Ranking variants of a minibinder against a Lactococcus DUF3850 protein

The target was a DUF3850 domain-containing protein from Lactococcus.

Target sequence: MKIFEKKLDVQFFEDVESGKKNFEVRINDCDYQVGDIIELKAYGKCCNYCDGKSYKKYYSGNCSGWMNCSESEAETIRAKIVSIMNAELYNCDEVRDDVLVMFGSYDLRDVKKVLSDYFKVDRLPKDYVVLEIEVIDK

Starting binder sequence: MYKNEVMLQIVYLMKKMTEEQKEESLDILYERYYELVASGAAKNNEVYRDMLMEVLEEAKEIAQ

Modelled complex:
Amino acid sequence: MKIFEKKLDVQFFEDVESGKKNFEVRINDCDYQVGDIIELKAYGKCCNYCDGKSYKKYYSGNCSGWMNCSESEAETIRAKIVSIMNAELYNCDEVRDDVLVMFGSYDLRDVKKVLSDYFKVDRLPKDYVVLEIEVIDK
Amino acid sequence: MYKNEVMLQIVYLMKKMTEEQKEESLDILYERYYELVASGAAKNNEVYRDMLMEVLEEAKEIAQ
């Protein structure tokens, strides 16, 4: 059992924490395995008023107030990886999309929306996986 | 094997099928999935994988 520390864009944090979003789209550069733990630290863009530049920062807090902080202070979700879908399966043309969406605890239409909106792609990139996650209380 | 790996084997087999064989195999898959949903078992990965294993064996017979 391995433990991975990863950044989670703060826009997704509350949905992941609540279980409303129970999947993560990630490049599989870490050799993820079912049963491994992922620690997701709140992270994202912050606009600096004075110079107009955009910076990425860790965040602590919640939906009522996200504040920049150090990595060690970042709001963190711990979750177990319960399944892994590779790009070959996700990009399969032989099975109807509505059948594939029915095979997981997450909705593949939600994955498609994340790919489109966040990653700007229609297909899961090679070497990427969809991780099904189960949030661990505390 | 995990359920997603079993599903991938079904996909590989379907790449070798005629369109009629694919449609028959998908109809079986769809029917079995709805049975799991109706029983509340679809969220159990072992039960789901076992259902996919059965579909894989039926798909092999269809492909003959």
């Amino acid at each position: 059992m391995k433990i991975f520390e990863k950044k989670l864009d703060v826009q997704f944090f509350e949905d992941v924490e609540s279980g409303k979003k129970n999947f993560e789209v990630r490049i599989n550069d870490c050799d993820y395995q079912v049963g491994d733990i992922i620690e997701l630290k709140a992270y994202g863009k912050c606009c600096n008023y004075c110079d107009g530049k955009s910076y990425k920062k860790y965040y602590s807090g919640n939906c009522s107030g996200w504040m920049n902080c150090s990595e060690s202070e970042a709001e963190t979700i711990r979750a177990k990886i319960v399944s892994i879908m590779n790009a070959e399966l996700y990009n399969c043309d032989e099975v109807r999309d509505d059948v594939l969406v029915m095979f997981g605890s997450y909705d593949l239409r939600d994955v498609k929306k994340v790919l489109s909106d966040y990653f700007k792609v229609d297909r899961l990139p090679k070497d990427y996986v969809v991780l099904e996650i189960e949030v661990i209380d505390k | 094997m995990y359920k997603n790996e079993v599903m991938l084997q079904i996909v590989y087999l379907m790449k070798k099928m005629t369109e009629e064989q694919k449609e028959e195999s998908l109809d079986i898959l769809y029917e079995r999935y709805y049975e799991l949903v109706a029983s509340g078992a679809a969220k159990n990965n072992e039960v789901y994988r076992d259902m996919l294993m059965e579909v894989l064996e039926e798909a092999k017979e269809i492909a003959q």

All structures and outcomes below were predicted by computation, and none was measured in an experiment.

Round 1. The binder's tyrosine 33 was changed to glycine. The tyrosine's contacts were unknown, because the starting design could not be placed reliably on the target. The substitution was predicted to help binding greatly, and the variant became the baseline. Gly33 only grazed target Met102, so the gain probably came from removing a bulky ring that had obstructed docking.

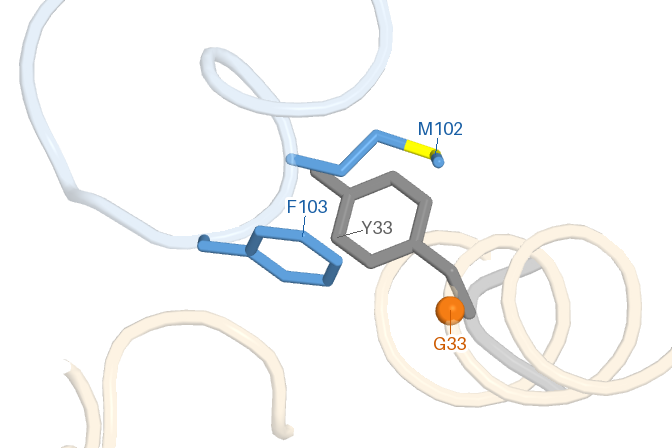
Tyrosine 33 to glycine near target Met102 and Phe103, with the old side chain in gray, the new residue in orange and the target's residues in blue. The close-ups each come from a single predicted structure, whose polar contacts are dashed; a bond that most other predictions lack is treated as absent in the text.

Round 2. Methionine 14, which lay against target Glu94 from the binder's first helix, was changed to arginine. This yielded a binder expected to grip far less firmly than the baseline, and it was dropped. No reliable bound arrangement emerged. Although a nearby glutamate might seem to invite a positive charge, this position apparently suited a nonpolar side chain better.

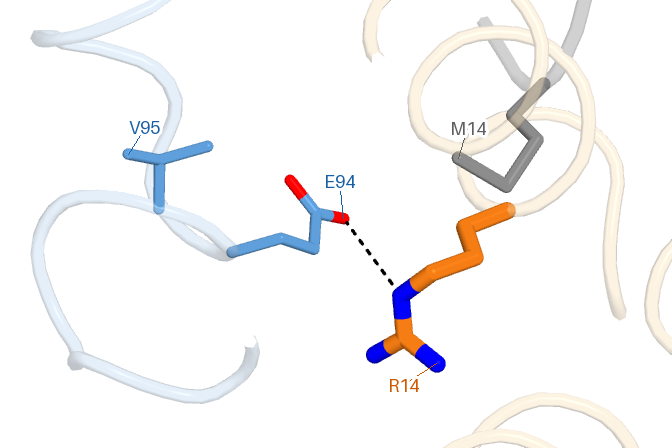
Methionine 14 to arginine, beside target Glu94 and Val95.

Round 3. Lysine 3, in the first helix, was changed to valine. The lysine had formed a salt bridge with target Glu132 and a hydrogen bond to the backbone of target Phe103. Relative to the baseline, valine seemed to strongly disfavor the modelled complex and was not kept. The binder's placement became uncertain, plausibly because a short hydrocarbon could supply neither polar interaction.

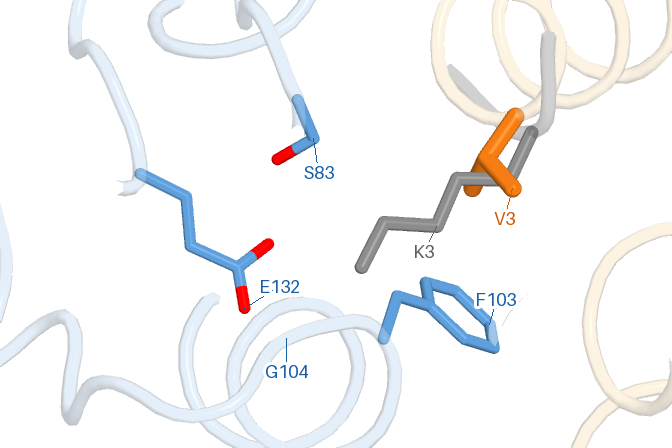
Lysine 3 to valine, overlaid on the earlier design's pose near target Ser83, Phe103, Gly104 and Glu132.

Round 4. The same lysine 3, with its links to target Glu132 and Phe103, was changed to methionine. This variant fell far short of the baseline in predicted binding, so lysine stayed. Again there was no dependable docking geometry. Methionine has much of lysine's reach, which suggested that the charged tip mattered more than length alone.

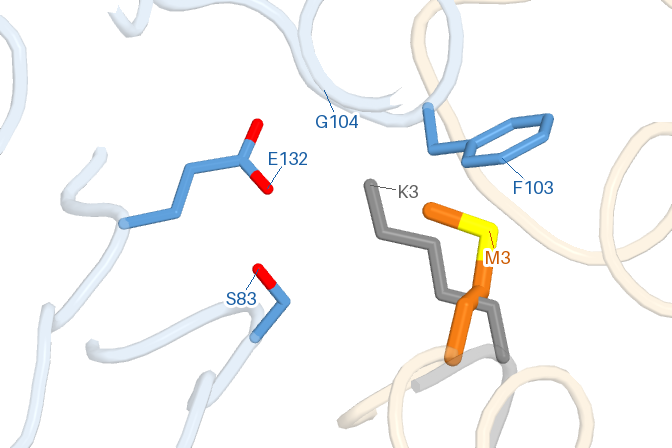
Lysine 3 to methionine, overlaid on the earlier design's pose near target Ser83, Phe103, Gly104 and Glu132.

Round 5. Two substitutions came together: lysine 3 to alanine, at the site facing target Glu132 and Phe103, and tyrosine 34 to valine, where the second helix met target Met102. The pair was predicted to hurt binding severely and was discarded. Val34 still touched Met102, but Ala3 had no stable partner, and binder Asn45 lost its hydrogen bond to the backbone of target Val82. Losing lysine was the likelier cause, given the earlier rounds, though valine may have contributed.

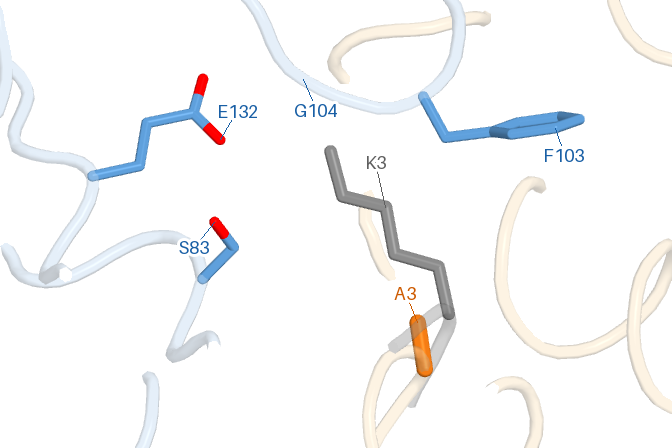
Lysine 3 to alanine, with target Ser83, Phe103, Gly104 and Glu132.

Round 6. Tyrosine 2, a loop residue resting on target Val34, was changed to isoleucine, and asparagine 45, which hydrogen-bonded from the third helix to the backbone of target Val82, to histidine. The resulting binder was expected to hold much less firmly, so the baseline stood. Ile2 found no lasting contact, His45 only brushed the target, and binder Lys3 lost its salt bridge. Either substitution could have loosened this end of the interface.

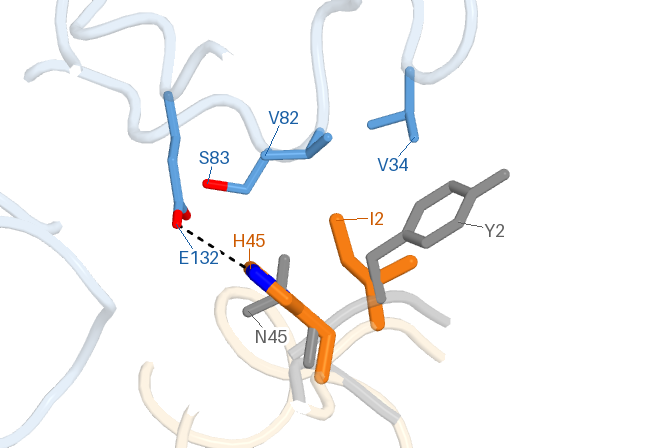
Asparagine 45 to histidine and tyrosine 2 to isoleucine, with target Val34, Val82, Ser83 and Glu132.

Round 7. Valine 37 in the second helix was changed to lysine, and tyrosine 48 in the third to isoleucine. Both had touched target Met102, and the tyrosine also hydrogen-bonded to its backbone and leaned on target Phe103. The pair seemed to favor the modelled complex, and both entered the baseline. Lys37 made no steady contact and Ile48 kept only Phe103, but binder Val11, Met14 and Leu26 now reached target Val95. The binder may have settled more snugly onto this nonpolar patch, though neither substitution could be credited alone.

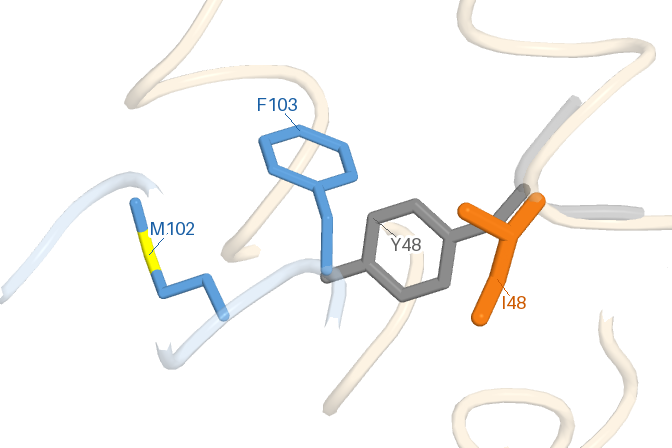
Tyrosine 48 to isoleucine, beside target Met102 and Phe103.

Round 8. Tyrosine 12 and lysine 15 in the first helix were each changed to arginine, and isoleucine 48 back to tyrosine. They had made, respectively, a hydrogen bond to target Glu88, a salt bridge with target Glu94 and nonpolar contact with target Phe103. This variant underperformed the baseline in predicted binding and was set aside. Arg12 paired with Glu88 and Arg15 with both glutamates, while Tyr48 still met Phe103. However, binder Lys3 and Met7 lost their hold on Phe103, which may have outweighed the new salt bridges.

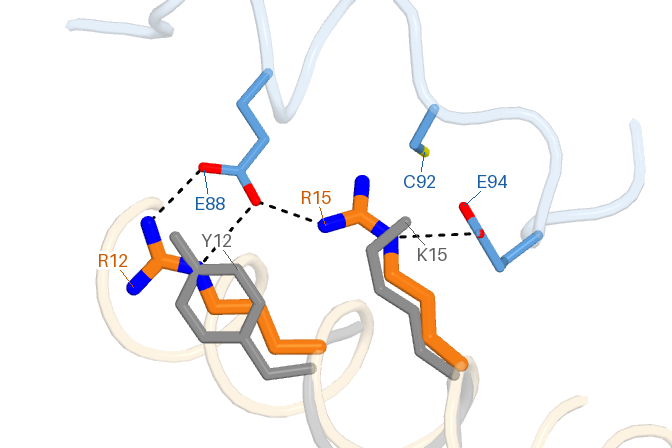
Lysine 15 to arginine and tyrosine 12 to arginine, with target Glu88, Cys92 and Glu94.

Round 9. Lysine 3, the partner of target Glu132 and Phe103, was changed to isoleucine, and tyrosine 30 to valine. From the second helix, that tyrosine had covered target Asp98, Val99 and Met102, hydrogen-bonding to the aspartate. The change was predicted to hurt binding badly and was not adopted. Ile3 had no consistent contact, and Val30 scarcely reached Val99 and Met102. Both sites gave up polar bonds, so both may have contributed.

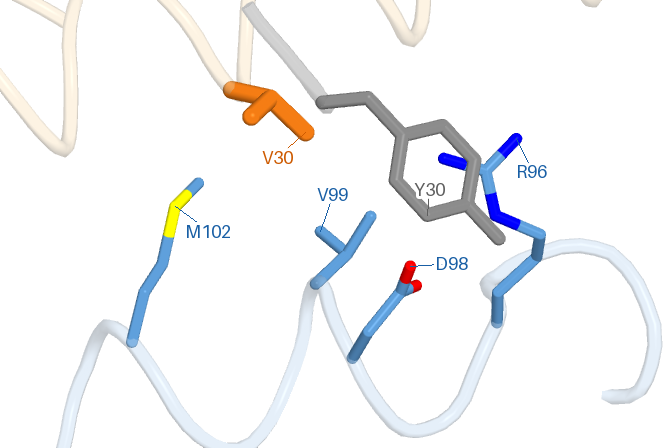
Tyrosine 30 to valine, with target Arg96, Asp98, Val99 and Met102.

Round 10. Asparagine 4 was changed to threonine, and leucines 8 and 26 to phenylalanine. In the first helix, Asn4 had hydrogen-bonded to the backbone of target Ile84 and touched target Met85 and Leu89, while Leu8 met target Glu88 and Leu89. Leu26, in the second, lay on target Val95. The computed grip was far weaker, and the baseline stayed. Thr4 retained only Ile84, Phe8 kept the same partners, and Phe26 shifted to target Val99. Binder Val11 and Met14 also left Val95, suggesting that the larger rings had displaced the helices.

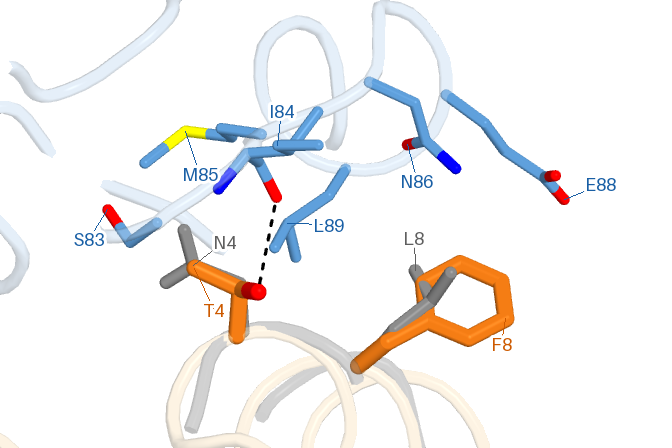
Asparagine 4 to threonine and leucine 8 to phenylalanine, near target Ile84, Met85, Glu88 and Leu89.

Round 11. Tyrosine 12 and lysine 15, facing target Glu88 and Glu94, were again changed to arginine. This time they came with methionine 51 to valine, at a third-helix position that skimmed target Phe103. The combination seemed to favor the modelled complex and became the baseline. The arginines formed the salt bridges seen in round 8, Val51 remained peripheral, and binder Asn45 gained a hydrogen bond to target Ser105. Arginine plausibly suited this acidic patch, with Tyr48 the liability in round 8, but a benefit from Val51 could not be excluded.

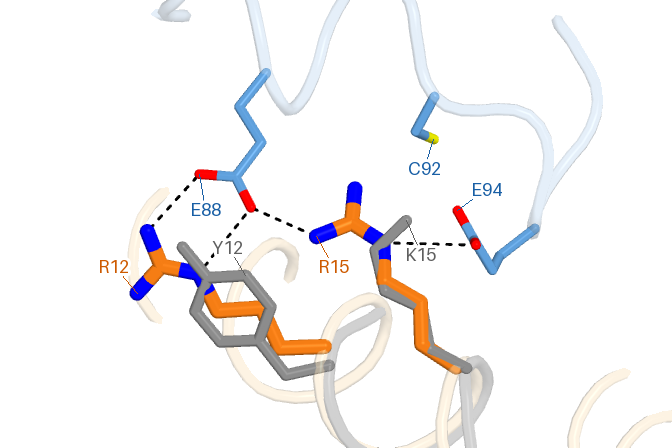
Lysine 15 to arginine and tyrosine 12 to arginine, beside target Glu88, Cys92 and Glu94.

Round 12. Valine 47, a third-helix residue without a regular target partner, was changed to isoleucine. The variant roughly matched the baseline in predicted binding and did not replace it. Ile47 also stayed off the interface, which probably explained the indifference, although binder Asn45 lost its bond to target Ser105.

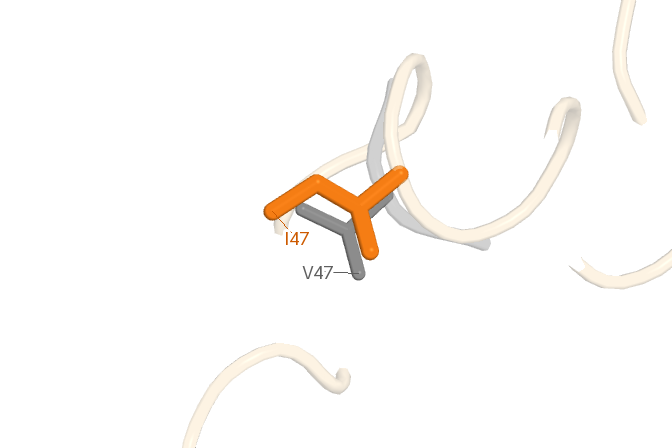
Valine 47 to isoleucine, with no target residue near enough to be drawn.

Round 13. Valine 11, nestled against target Cys92, Glu94 and Val95, was changed to methionine. It was joined by isoleucine 48 to methionine and leucine 52 to alanine, both at positions pressing on target Phe103. The set was predicted to hurt binding greatly and was rejected. Met11 added target Glu88 and Met48 added target Gly104, but Ala52 hardly reached Phe103. Binder Lys3 lost its salt bridge and Tyr30 its hydrogen bond, losses that the extra contacts apparently could not offset.

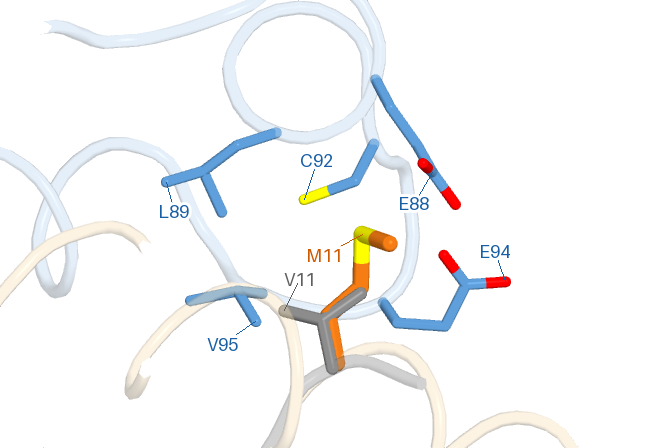
Valine 11 to methionine, among target Glu88, Leu89, Cys92, Glu94 and Val95.

Round 14. Asparagine 4, which engaged target Ile84, Met85 and Leu89, was changed to aspartate, and tyrosine 34, on target Met102, to leucine. This binder was expected to grip about as firmly as the baseline, which was retained. Both new residues preserved those contacts, and Asp4 added a hydrogen bond to target Ser83. Elsewhere, binder Lys3 lost its salt bridge and the packing shifted, so gains and losses may have cancelled.

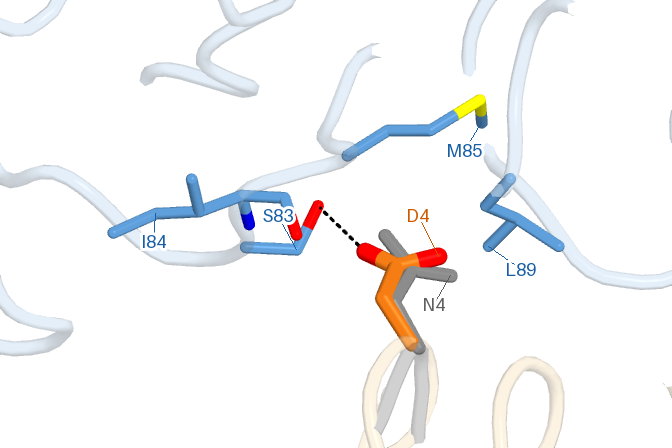
Asparagine 4 to aspartate, with target Ser83, Ile84, Met85 and Leu89.

Round 15. Valine 11, the first-helix neighbor of target Cys92, Glu94 and Val95, was changed to leucine. The substitution seemed to disfavor the modelled complex, and valine stayed. Leu11 gained target Glu88 and Leu89 but lost Val95, from which binder Met14 and Leu26 also parted. The longer side chain probably propped the binder away from that patch.

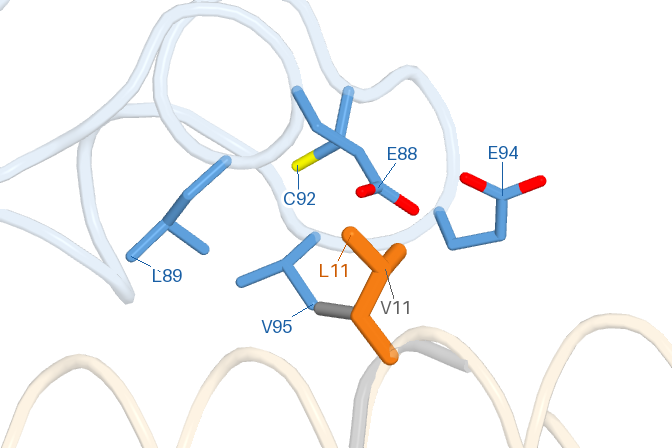
Valine 11 to leucine, among target Glu88, Leu89, Cys92, Glu94 and Val95.

Round 16. Valine 11, at that same site, was changed to methionine, leucine 29 to glutamate and leucine 36 to proline. Both leucines had contacted target Phe103 from the second helix, and Leu29 also met target Val99. The variant greatly underperformed the baseline in predicted binding and was abandoned. It could not be positioned reliably, leaving no contacts to explain why. Crowding at position 11, a charge against nonpolar residues and a helix-breaking proline were all plausible causes.

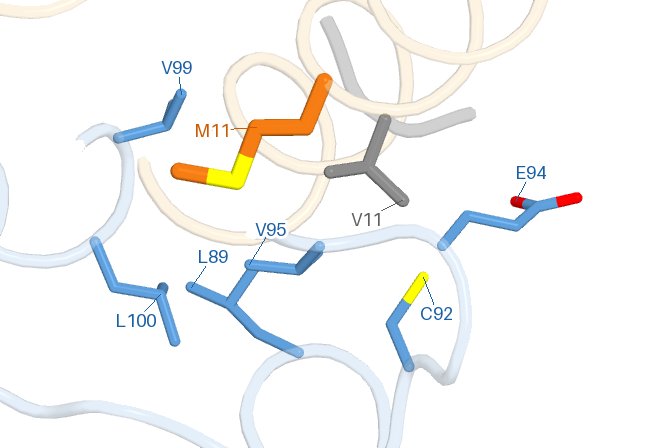
Valine 11 to methionine, with target Leu89, Cys92, Glu94, Val95, Val99 and Leu100.

Round 17. Arginine 15, which formed salt bridges with target Glu88 and Glu94, was changed to glutamate. The charge reversal was predicted to hurt binding and was not kept. Glu15 still touched Glu94 but brought its negative charge close to both target glutamates, probably turning attraction into repulsion.

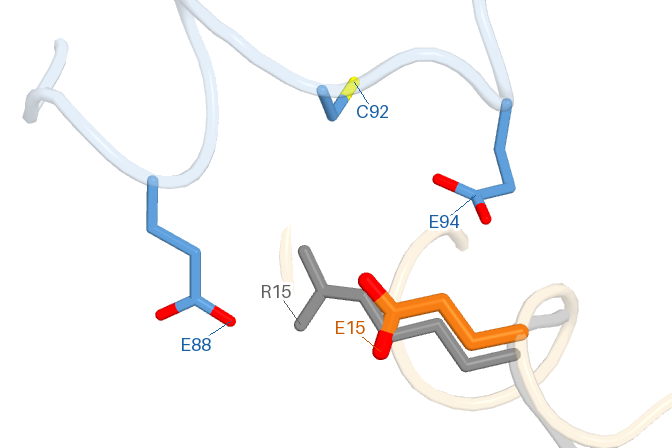
Arginine 15 to glutamate, beside target Glu88, Cys92 and Glu94.

Round 18. Alanine 42, a loop residue in glancing contact with target Met102, Gly104 and Ser105, was changed to serine. The computed grip was about as firm as before, and the baseline stood. Ser42 only brushed Met102 and Gly104, so its hydroxyl presumably had little to offer at this edge.

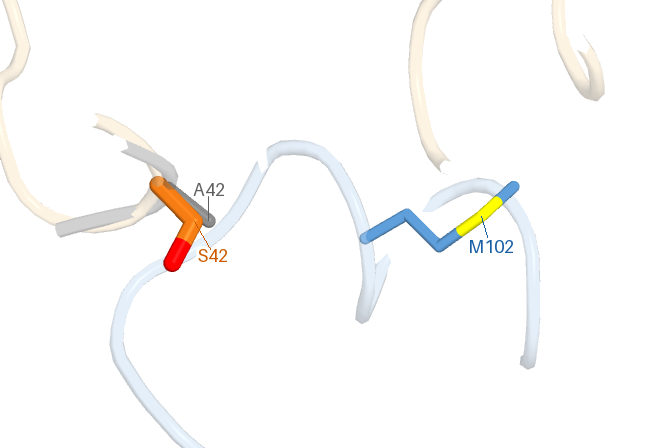
Alanine 42 to serine, near target Met102.

The best design overall was the baseline from round 11, predicted to bind far better than the start and with a confidently modelled interface. It carried tyrosine 12 to arginine, lysine 15 to arginine, tyrosine 33 to glycine, valine 37 to lysine, tyrosine 48 to isoleucine and methionine 51 to valine.

Final binder sequence: MYKNEVMLQIVRLMRKMTEEQKEESLDILYERGYELKASGAAKNNEVIRDVLMEVLEEAKEIAQ

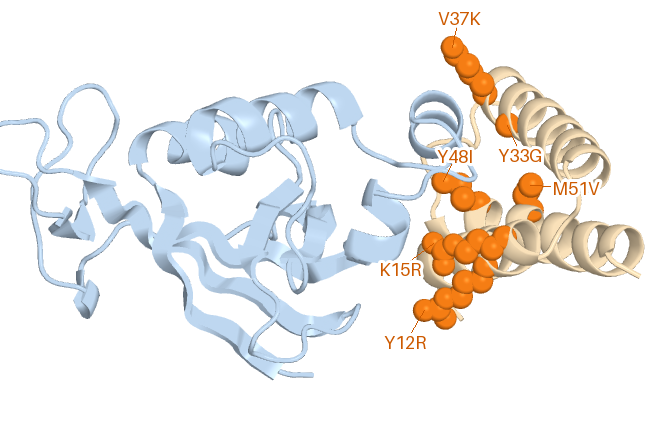
The final complex, with the target in pale blue, the binder in pale orange and the side chains that differ from the start as orange spheres.

For this target, the predictions favored a closely fitted nonpolar center. Binder Val11, Met14 and Leu26 gathered around target Val95, while binder Met7, Leu29, Leu36, Ile48 and Leu52 surrounded target Phe103. Around that center they favored positive charges facing target glutamates: Lys3 for Glu132, Arg12 for Glu88, and Arg15 for both Glu88 and Glu94. Hydrogen-bonding side chains completed the interface, with binder Asn4 and Asn45 reaching the target backbone at Ile84 and Val82, and binder Tyr30 reaching target Asp98.

The predictions argued against a bulky tyrosine at binder position 33, a nonpolar residue at 3, arginine at 14, an acid at 15 and enlarging the valine at 11. Small changes at the peripheral positions 42 and 47 made little computed difference.